User: The site on Gll3109, a protein from Gloeobacterales, mixes oily side chains with positively charged ones. How can an antibody Fv bury the former while accommodating the latter?

The target: MAKNKRTSQTPRQIPPGLPPVGPNRVVRLDPQAVLEAGNRVRIVDCRSASERRLMTIAGAVPFDARNFEINNPNKGVPVVCVSWLGGRSLVAAYRLAKQGYTAYDLKGGLAAWKTAGYPTIRAL

The starting binder: VH: QVQLLESGGGLVQPGRSLRLSCAASGFTVSDVDLHWVRQPPGKGLEWVSGSYADVNVTVYADSVKGRFTISRDSAKNSLHLQMNSLRVEDTALYYCAKAGPGVEVVPAHFGAFDIWGQGTMVTVSS VL: AIRMTQSPSSLSASVGDRVTITCRASQSIFYTLNWYQQKPGKAPNLLIYAADLLRSGVPSRFSGSGSGTDFTLTISSLQPEDFATYYCQQSDSPLRTFGGGTKVEIK

Modelled complex:
């Protein structure tokens, strides 16, 4: 019978409350959806190290195009890319989607997050 | 049919003011980012100002900051540029450009300027 | 503001030539680099976005490459309709900036 089973890749589960996203595509999320998703998503801060140190979302990891897959091997966890206004993070999310992640972008970036009054930290 | 149409250009003296308009059709201005780009005769493109819809943030090139104000008019579905204290070096063809997502689920062109108007000419001269 | 240095400022080429235009950013802009074509009397037209993605309807002879600070637009076999001015633009910052342009003329 079918023996050519790739290492058990079932379709990725989309956390409740998040819209579905197809392979090689990106969906933008409102800040509220990201807040409510909590630790069911991995926040990826696409800004420079100095920008991230001054302000970021708790638990965010840096974007590293070369080593992201090594440092984040569990592709069952959706990623939410963030930047200040969403420009850099849209491109980063697309590139992660091409690597097999379920990828979202924070709509309006950290500017929208702050405008909504949601918490940030210093990343030290 | 997605379209941008600029108007309000003309000949003005230095120190005076002018207000440009950019009428949008085929999409709602509040859904996208919108920008002004100018091109002096025979020269290259220069970004002037941008309006980012998601957070109502406006940004300006240093050369116009404090003199120009970008704004949106949702009732008229339009973008505007109020240009005060005009200088000879502000002489240019002024384009309106759309960036950011359309009405599609996937963001179109990742913030590149995918729709441009035809431009409106501003001449600042004595 | 991020400076974009485009090279050459002009070039002359024949139909069928391979043309290469470069764009350099004063700091890393990741892959957030766009290319526009402008024909005389017309508005700019988006060719390539995110460094290497072709807009729908753009001929496959156009390609983009690069990341970080160094980017290239290539036209593999120049056609008569490709004589135009080409601009790079970074969209990494909310403060957008264009390169100075490259005028491609018929030889």
């Amino acid at each position: 019978m079918a023996k050519n089973k790739r290492t058990s890749q079932t379709p990725r589960q989309i956390p409740p409350g998040l819209p579905p996203v197809g392979p090689n595509r990106v969906v933008r999320l409102d800040p509220q959806a990201v807040l409510e998703a909590g630790n069911r998503v991995r926040i990826v801060d696409c800004r420079s190290a100095s920008e991230r140190r001054l302000m970021t979302i708790a638990g965010a990891v840096p974007f590293d195009a070369r080593n992201f897959e090594i440092n984040n091997p569990n592709k069952g966890v959706p990623v939410v890319c963030v930047s200040w206004l969403g420009g850099r993070s849209l491109v980063a999310a697309y590139r992660l989607a091409k690597q097999g992640y379920t990828a979202y972008d924070l709509k309006g970036g950290l500017a929208a997050w702050k405008t909504a009054g949601y918490p940030t930290i210093r990343a030290l | 049919q997605v379209q941008l149409l600029e108007s309000g250009g003309g000949l003005v003296q230095p120190g005076r003011s002018l207000r440009l308009s950019c009428a949008a059709s085929g999409f709602t201005v509040s859904d996208v980012d919108l920008h002004w780009v100018r091109q002096p005769p025979g020269k290259g493109l220069e970004w002037v100002s941008g309006s980012y819809a998601d957070v109502n943030v406006t940004v300006y090139a240093d050369s116009v900051k404090g003199r120009f104000t970008i704004s949106r008019d949702s009732a008229k579905n339009s973008l505007h540029l109020q240009m005060n204290s005009l200088r000879v070096e502000d002489t240019a063809l002024y384009y309106c450009a759309k960036a950011g997502p359309g009405v599609e689920v996937v963001p179109a062109h990742f913030g590149a300027f995918d729709i441009w108007g035809q431009g409106t000419m501003v001449t600042v001269s004595s | 503001a991020i400076r974009m240095t485009q090279s050459p400022s002009s070039l002359s080429a024949s139909v069928g030539d391979r043309v290469t235009i470069t764009c350099r950013a004063s700091q890393s802009i990741f892959y957030t680099l766009n290319w526009y074509q402008q024909k005389p009397g017309k508005a700019p037209n988006l060719l390539i976005y995110a460094a290497d993605l072709l807009r729908s309807g753009v001929p496959s002879r156009f390609s983009g490459s690069g990341s970080g600070t160094d980017f290239t637009l290539t036209i593999s076999s120049l056609q008569p309709e490709d004589f135009a001015t080409y601009y790079c633009q970074q969209s990494d910052s909310p403060l957008r900036t264009f390169g100075g342009g490259t005028k491609v003329e018929i030889k």

Model: It must balance shape against charge, since burying an unpaired charge is costly. All structures and binding effects here are computed, not measured. Numbering runs sequentially along each chain.

User: Heavy-chain Phe110 rests on target Leu90, Val91 and Tyr94, and light-chain Tyr31 on target Arg95. Does changing both to Leu make the binder less effective?

Model: No, it is predicted to be more effective, and both changes stay. Leu110 keeps the same partners, Leu31 adds target Phe68, and light-chain Phe30 gains target Ala65 and Phe68. The smaller side chains may let the surfaces settle together.

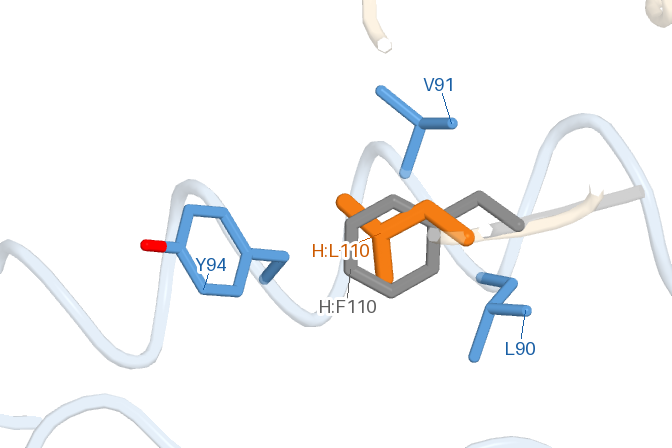
Heavy-chain Phe110 to Leu beside target Leu90, Val91 and Tyr94, with the old side chain gray, the new orange and the target blue. Here and below, any dashes link polar atoms that lie close in one sampled model; the description keeps to bonds found in a majority of the models.

User: Should heavy-chain Val103 to Asp with Glu104 to Asp be avoided? Neither original residue touches the target steadily.

Model: No, predicted binding improves, so both carry forward. Neither Asp makes steady contact, though heavy-chain Pro107 gains target Arg28 and light-chain Thr32 settles on target Val91. Extra negative charge may suit the site, but direct contacts don't explain the gain.

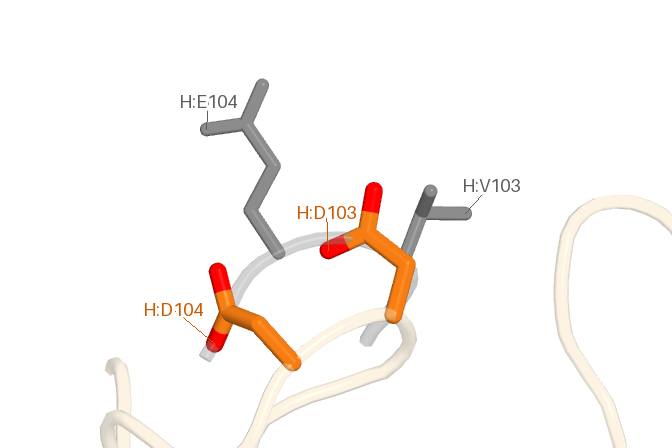
Heavy-chain Val103 to Asp and Glu104 to Asp, with no target residue close enough to draw.

User: Light-chain Thr32 touches target Val91, and light-chain Asp92 forms a salt bridge with target Arg88. Could Thr32 to Ile with Asp92 to Ser cost some grip?

Model: Yes, the modelled grip loosens. Ile32 contacts Arg88 and Val91, but Ser92 only grazes Arg88, and light-chain Phe30 loses it. The missing charge pair is a plausible cause.

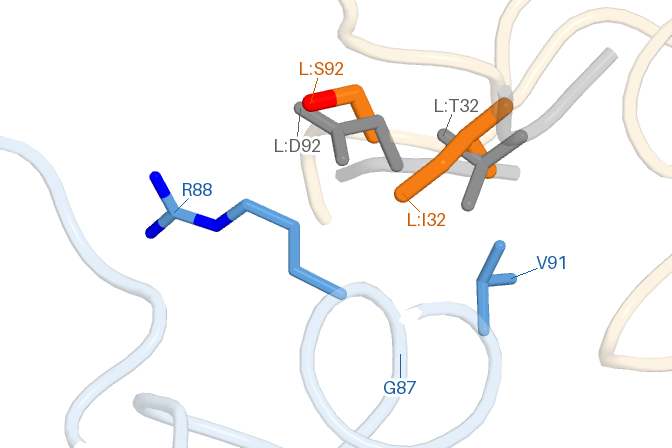
Light-chain Thr32 to Ile and Asp92 to Ser near target Gly87, Arg88 and Val91.

User: Heavy-chain Pro107 lies against target Arg28 and Leu90, and heavy-chain Leu110 against target Leu90 and Tyr94. With Pro107 to Leu and Leu110 to Ile, would the binder hold more firmly?

Model: No, far less firmly in the prediction, with no reliable placement on the target. Losing proline's rigidity or branching closer to the backbone could each disturb this CDR-H3 loop.

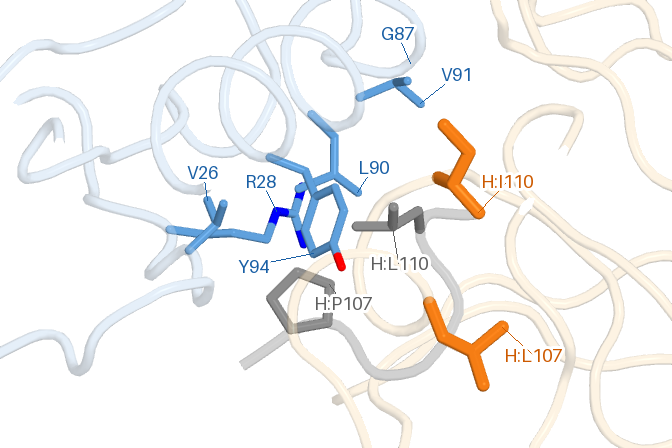
Heavy-chain Pro107 to Leu and Leu110 to Ile, overlaid on the earlier pose near target Arg28, Leu90 and Tyr94.

User: Heavy-chain Val106 touches target Arg25, while light-chain Phe30 nestles among target Phe63, Ala65, Phe68, Arg88, Val91 and Ala92. With Val106 to Asp and Phe30 to Glu, is binding tightened or loosened?

Model: Greatly loosened, by the look of the prediction, and the binding position becomes uncertain. Putting a carboxylate in that largely oily pocket is probably expensive.

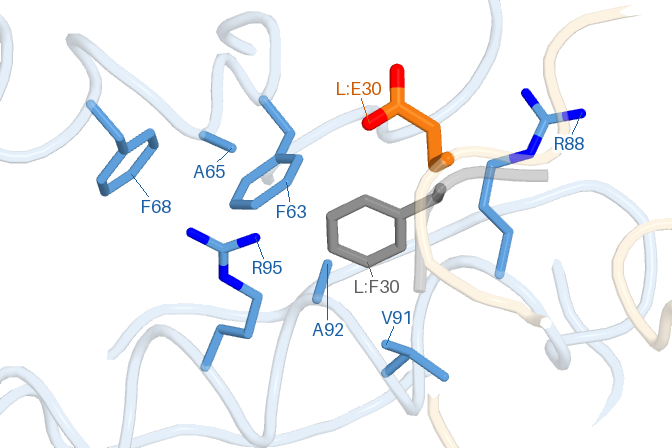
Light-chain Phe30 to Glu amid target Phe63, Phe68, Arg88 and Val91.

User: Light-chain Ser28 brushes target Arg88, and light-chain Leu31 contacts target Phe68, Val91 and Arg95. Would Ser28 to Arg with Leu31 to Thr hurt the grip?

Model: Yes, it is expected to weaken binding. The new Arg sits near target Arg66, Thr31 only skims Val91 and Arg95, and light-chain Phe30 loses Phe68. Repulsion and thinner packing may both contribute.

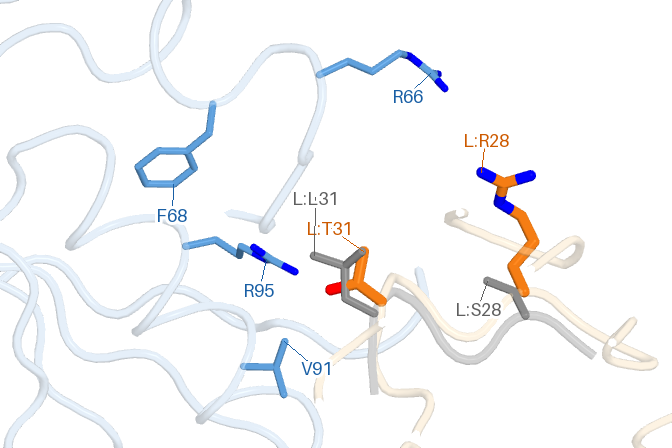
Light-chain Ser28 to Arg and Leu31 to Thr near target Arg66, Phe68, Val91 and Arg95.

User: Heavy-chain Asp54 pairs with target Arg28 and touches target Lys107. Does Asp54 to Gly, with heavy-chain Leu110 to Ile at target Leu90 and Tyr94, make the binder less effective?

Model: Yes, much less, according to the prediction, which yields no trustworthy pose. Either the lost salt bridge or the reshaped side chain at 110 could be responsible.

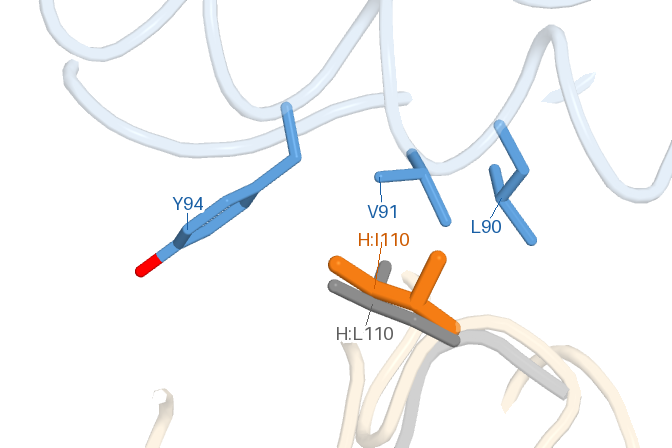
Heavy-chain Leu110 to Ile beside target Leu90, Val91 and Tyr94.

User: Should that heavy-chain Leu110 to Ile change be avoided alongside light-chain Phe30 to Asn, which replaces the ring by target Phe63 and Phe68?

Model: Yes, predicted binding drops sharply, leaving no dependable pose. Asn is probably too small and polar for the pocket, though Ile110 is also a recurring suspect.

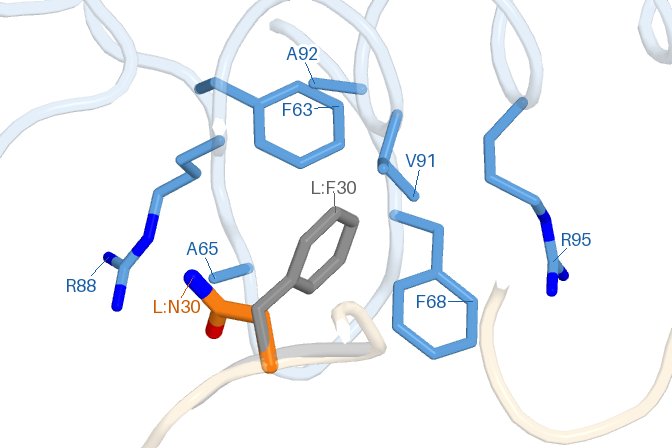
Light-chain Phe30 to Asn, overlaid on the earlier pose among target Phe63, Phe68 and Val91.

User: Heavy-chain Val105 grazes target Val27 and Arg28, and light-chain Pro94 rests on target Leu85. Could Val105 to Ser with Pro94 to Phe cost some grip?

Model: Yes, the computed grip loosens greatly. Ser105 makes no steady contact, while Phe94 still meets Leu85. Elsewhere, heavy-chain Leu110 gains target Val91, but contacts with target Phe68, Arg88 and Ala112 are lost. Replacing proline with a bulky ring may shift the whole fit.

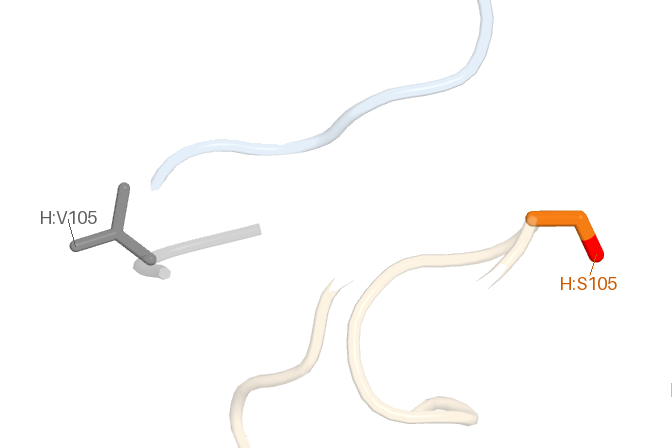
Heavy-chain Val105 to Ser, with no target residue close enough to draw.

User: Heavy-chain Asp54 still pairs with target Arg28, and heavy-chain Leu110 covers target Leu90 and Tyr94. Would Asp54 to Ala with Leu110 to Tyr hold more firmly?

Model: No, the predicted hold is far weaker, with no convincing pose. Ala gives up the salt bridge. Phe fitted at 110 earlier, so if Tyr is at fault, its hydroxyl may be why.

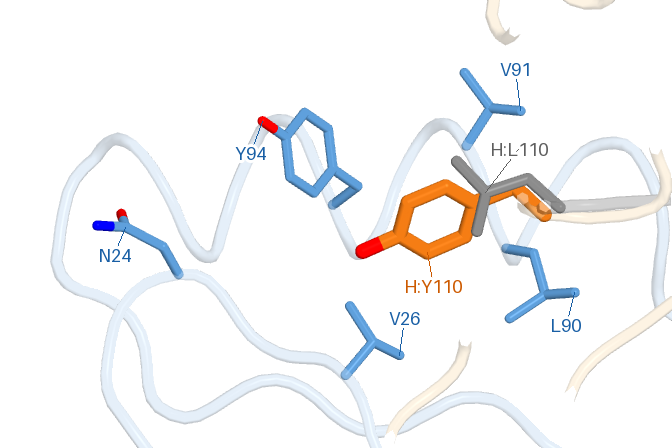
Heavy-chain Leu110 to Tyr near target Val26, Leu90, Val91 and Tyr94.

User: Heavy-chain Val55 lies against target Gly108, Ala111 and Ala112, and heavy-chain Val106 against target Arg25. Do Val55 to Ala and Val106 to Asp tighten or loosen binding?

Model: They tighten it, going by the prediction, and both join the best design so far. Ala55 keeps its partners, Asp106 forms a salt bridge with Arg25, and heavy-chain Tyr52 and Val57 meet target Leu85. Charge pairing and closer approach may both help. This also implicates light-chain Glu30 in the earlier Asp106 design's loss.

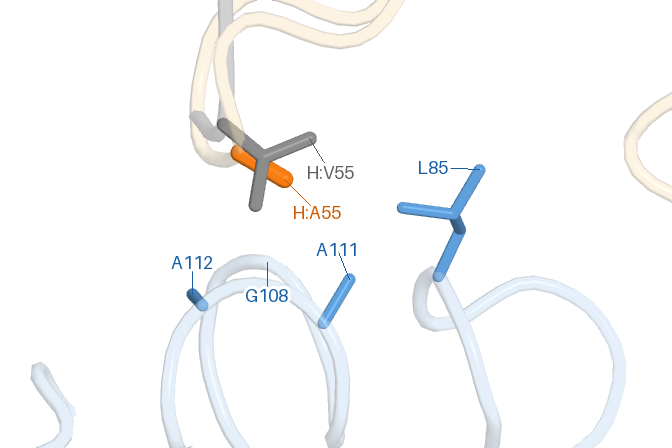
Heavy-chain Val55 to Ala beside target Leu85, Gly108, Ala111 and Ala112.

User: Heavy-chain Asp106 now pairs with target Arg25, while light-chain Thr32 skims target Gly87, Arg88 and Val91. Would changing both to Trp hurt the grip?

Model: Yes, predicted binding weakens severely, and no credible pose emerges. Trp106 cannot form the salt bridge, and Trp32 probably crowds the target's helix.

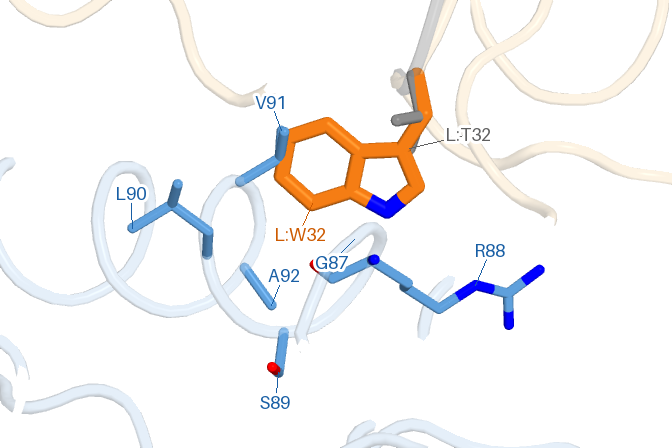
Light-chain Thr32 to Trp, overlaid on the earlier pose near target Gly87, Arg88 and Val91.

User: Heavy-chain Asp54 pairs with target Arg28, and heavy-chain Asp104 shares a backbone-to-backbone hydrogen bond with that arginine. Do Asp54 to Arg and Asp104 to Glu make the binder less effective?

Model: Yes, it is modelled as less effective. Arg54 forms a salt bridge with target Asp30 and touches target Lys107 and Gly108, while Glu104 loses the hydrogen bond. That loss, or positive charge beside Lys107, may outweigh the new pairing.

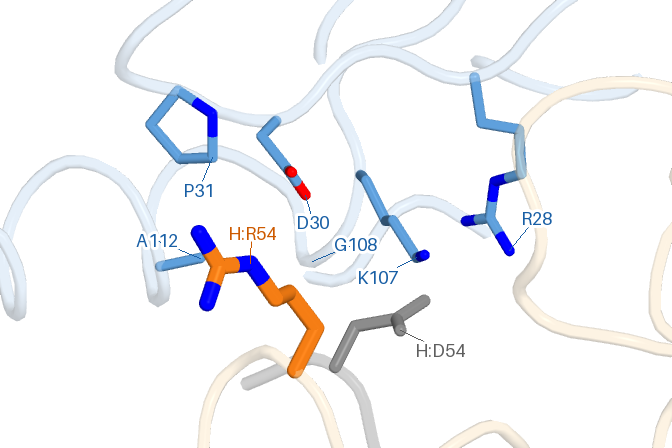
Heavy-chain Asp54 to Arg near target Arg28, Asp30 and Lys107.

User: Should heavy-chain Asp54 to Gly with light-chain Ser91 to Lys be avoided? Asp54 contacts target Arg28 and Lys107, and Ser91 brushes target Gly87.

Model: No, the pair boosts predicted binding and is kept. Gly54 gives up the salt bridge, but Lys91 hydrogen-bonds to Gly87's backbone, which may more than compensate. Tolerating Gly54 here casts further suspicion on heavy-chain Ile110, its earlier companion.

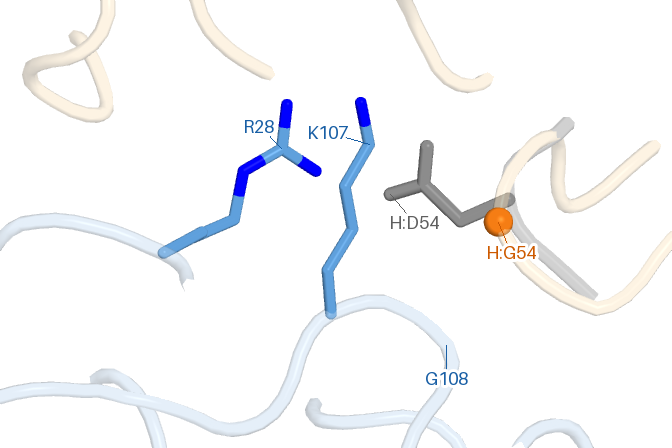
Heavy-chain Asp54 to Gly near target Arg28, Lys107 and Gly108.

User: Light-chain Leu31 touches target Phe68 and Arg95, and light-chain Lys91 bonds to target Gly87. Could changing both to Tyr cost some grip?

Model: Yes, the predicted grip loosens. Tyr31 keeps only Arg95, and Tyr91 rests on target Val91, which light-chain Thr32 loses. That packing seems a poor trade for the hydrogen bond and the Phe68 contact.

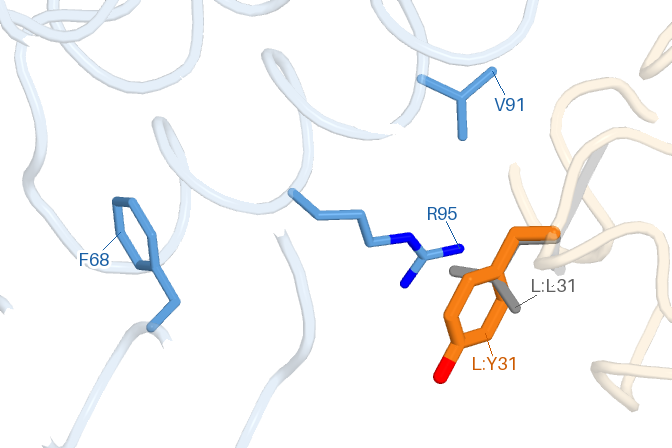
Light-chain Leu31 to Tyr beside target Phe68, Val91 and Arg95.

User: Heavy-chain Val57 meets target Leu85, and light-chain Thr32 meets target Arg88 and Val91. Would Val57 to Ile with Thr32 to Ser hold more firmly?

Model: No, far less firmly, the prediction says. Ile57 keeps Leu85, but Ser32 hardly reaches its partners, and light-chain Ala50 loses Val91. Threonine's methyl group may fill an important gap.

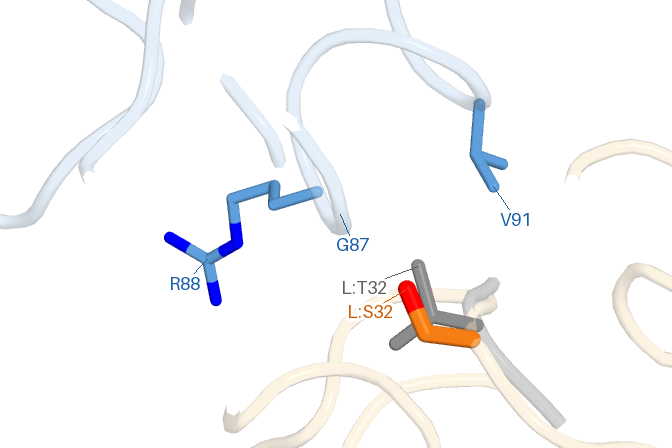
Light-chain Thr32 to Ser near target Gly87, Arg88 and Val91.

User: Take heavy-chain Val57 to Ile again, at target Leu85, with heavy-chain Asp106 to Asn, at the salt bridge to target Arg25. Tightened or loosened?

Model: Seemingly neither, in the prediction, so the best design so far stands. Ile57 keeps Leu85, and Asn106 hydrogen-bonds to Arg25, suggesting a neutral polar partner can suffice. Light-chain Ser32 therefore probably caused the previous drop.

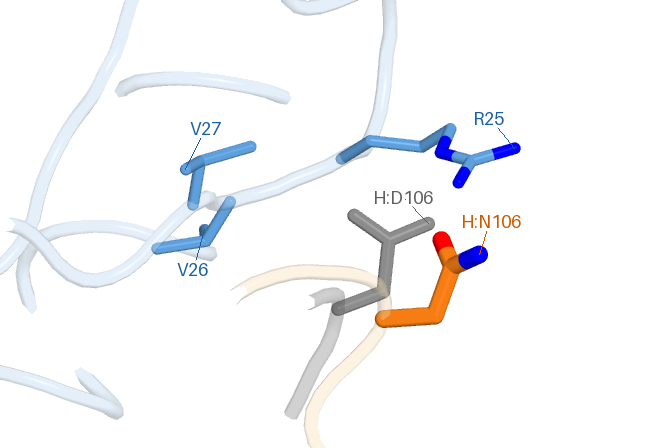
Heavy-chain Asp106 to Asn beside target Arg25, Val26 and Val27.

User: Which design comes out best overall, and what does this target want?

Model: The best carries heavy-chain Gly54, Ala55, Asp103, Asp104, Asp106 and Leu110, plus light-chain Leu31 and Lys91. It is predicted to bind far better than the start, with a confidently modelled interface.

Its sequence: VH: QVQLLESGGGLVQPGRSLRLSCAASGFTVSDVDLHWVRQPPGKGLEWVSGSYAGANVTVYADSVKGRFTISRDSAKNSLHLQMNSLRVEDTALYYCAKAGPGDDVDPAHLGAFDIWGQGTMVTVSS VL: AIRMTQSPSSLSASVGDRVTITCRASQSIFLTLNWYQQKPGKAPNLLIYAADLLRSGVPSRFSGSGSGTDFTLTISSLQPEDFATYYCQQKDSPLRTFGGGTKVEIK

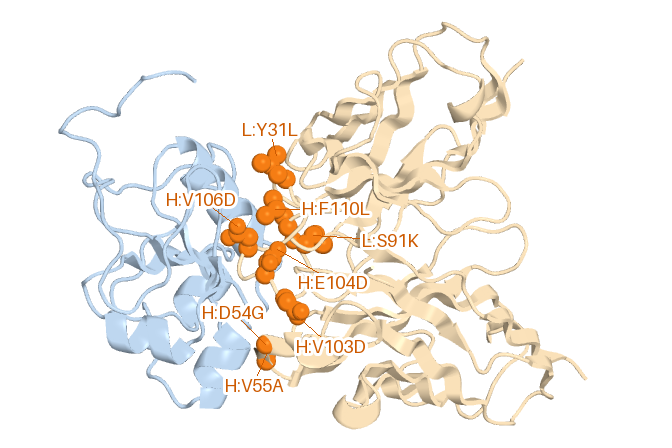
The final complex, with the target pale blue, the binder pale orange and changed side chains as orange spheres.

Changes came in pairs, so individual roles remain inferences. The predictions favor closely fitted hydrophobic packing: light-chain Phe30 in the pocket by target Phe63 and Phe68, light-chain Leu31 beside it, light-chain Thr32 against target Val91, and heavy-chain Pro107 and Leu110 over target Leu90. Heavy-chain Tyr52 and Val57 join light-chain Pro94 around target Leu85, and heavy-chain positions 54 and 55 can be small.

They also favor polar partners for the target's arginines: heavy-chain Asp106 or Asn106 for Arg25, light-chain Asp92 for Arg88 and light-chain Asp52 for Arg95, though that last position is never varied. Light-chain Lys91 supplies a hydrogen bond to the target's backbone.

They argue against polar replacements for light-chain Phe30, resizing light-chain Thr32, Ile or Tyr at heavy-chain 110, replacing the interface prolines with bulkier residues, and adding arginine beside the target's own positive charges.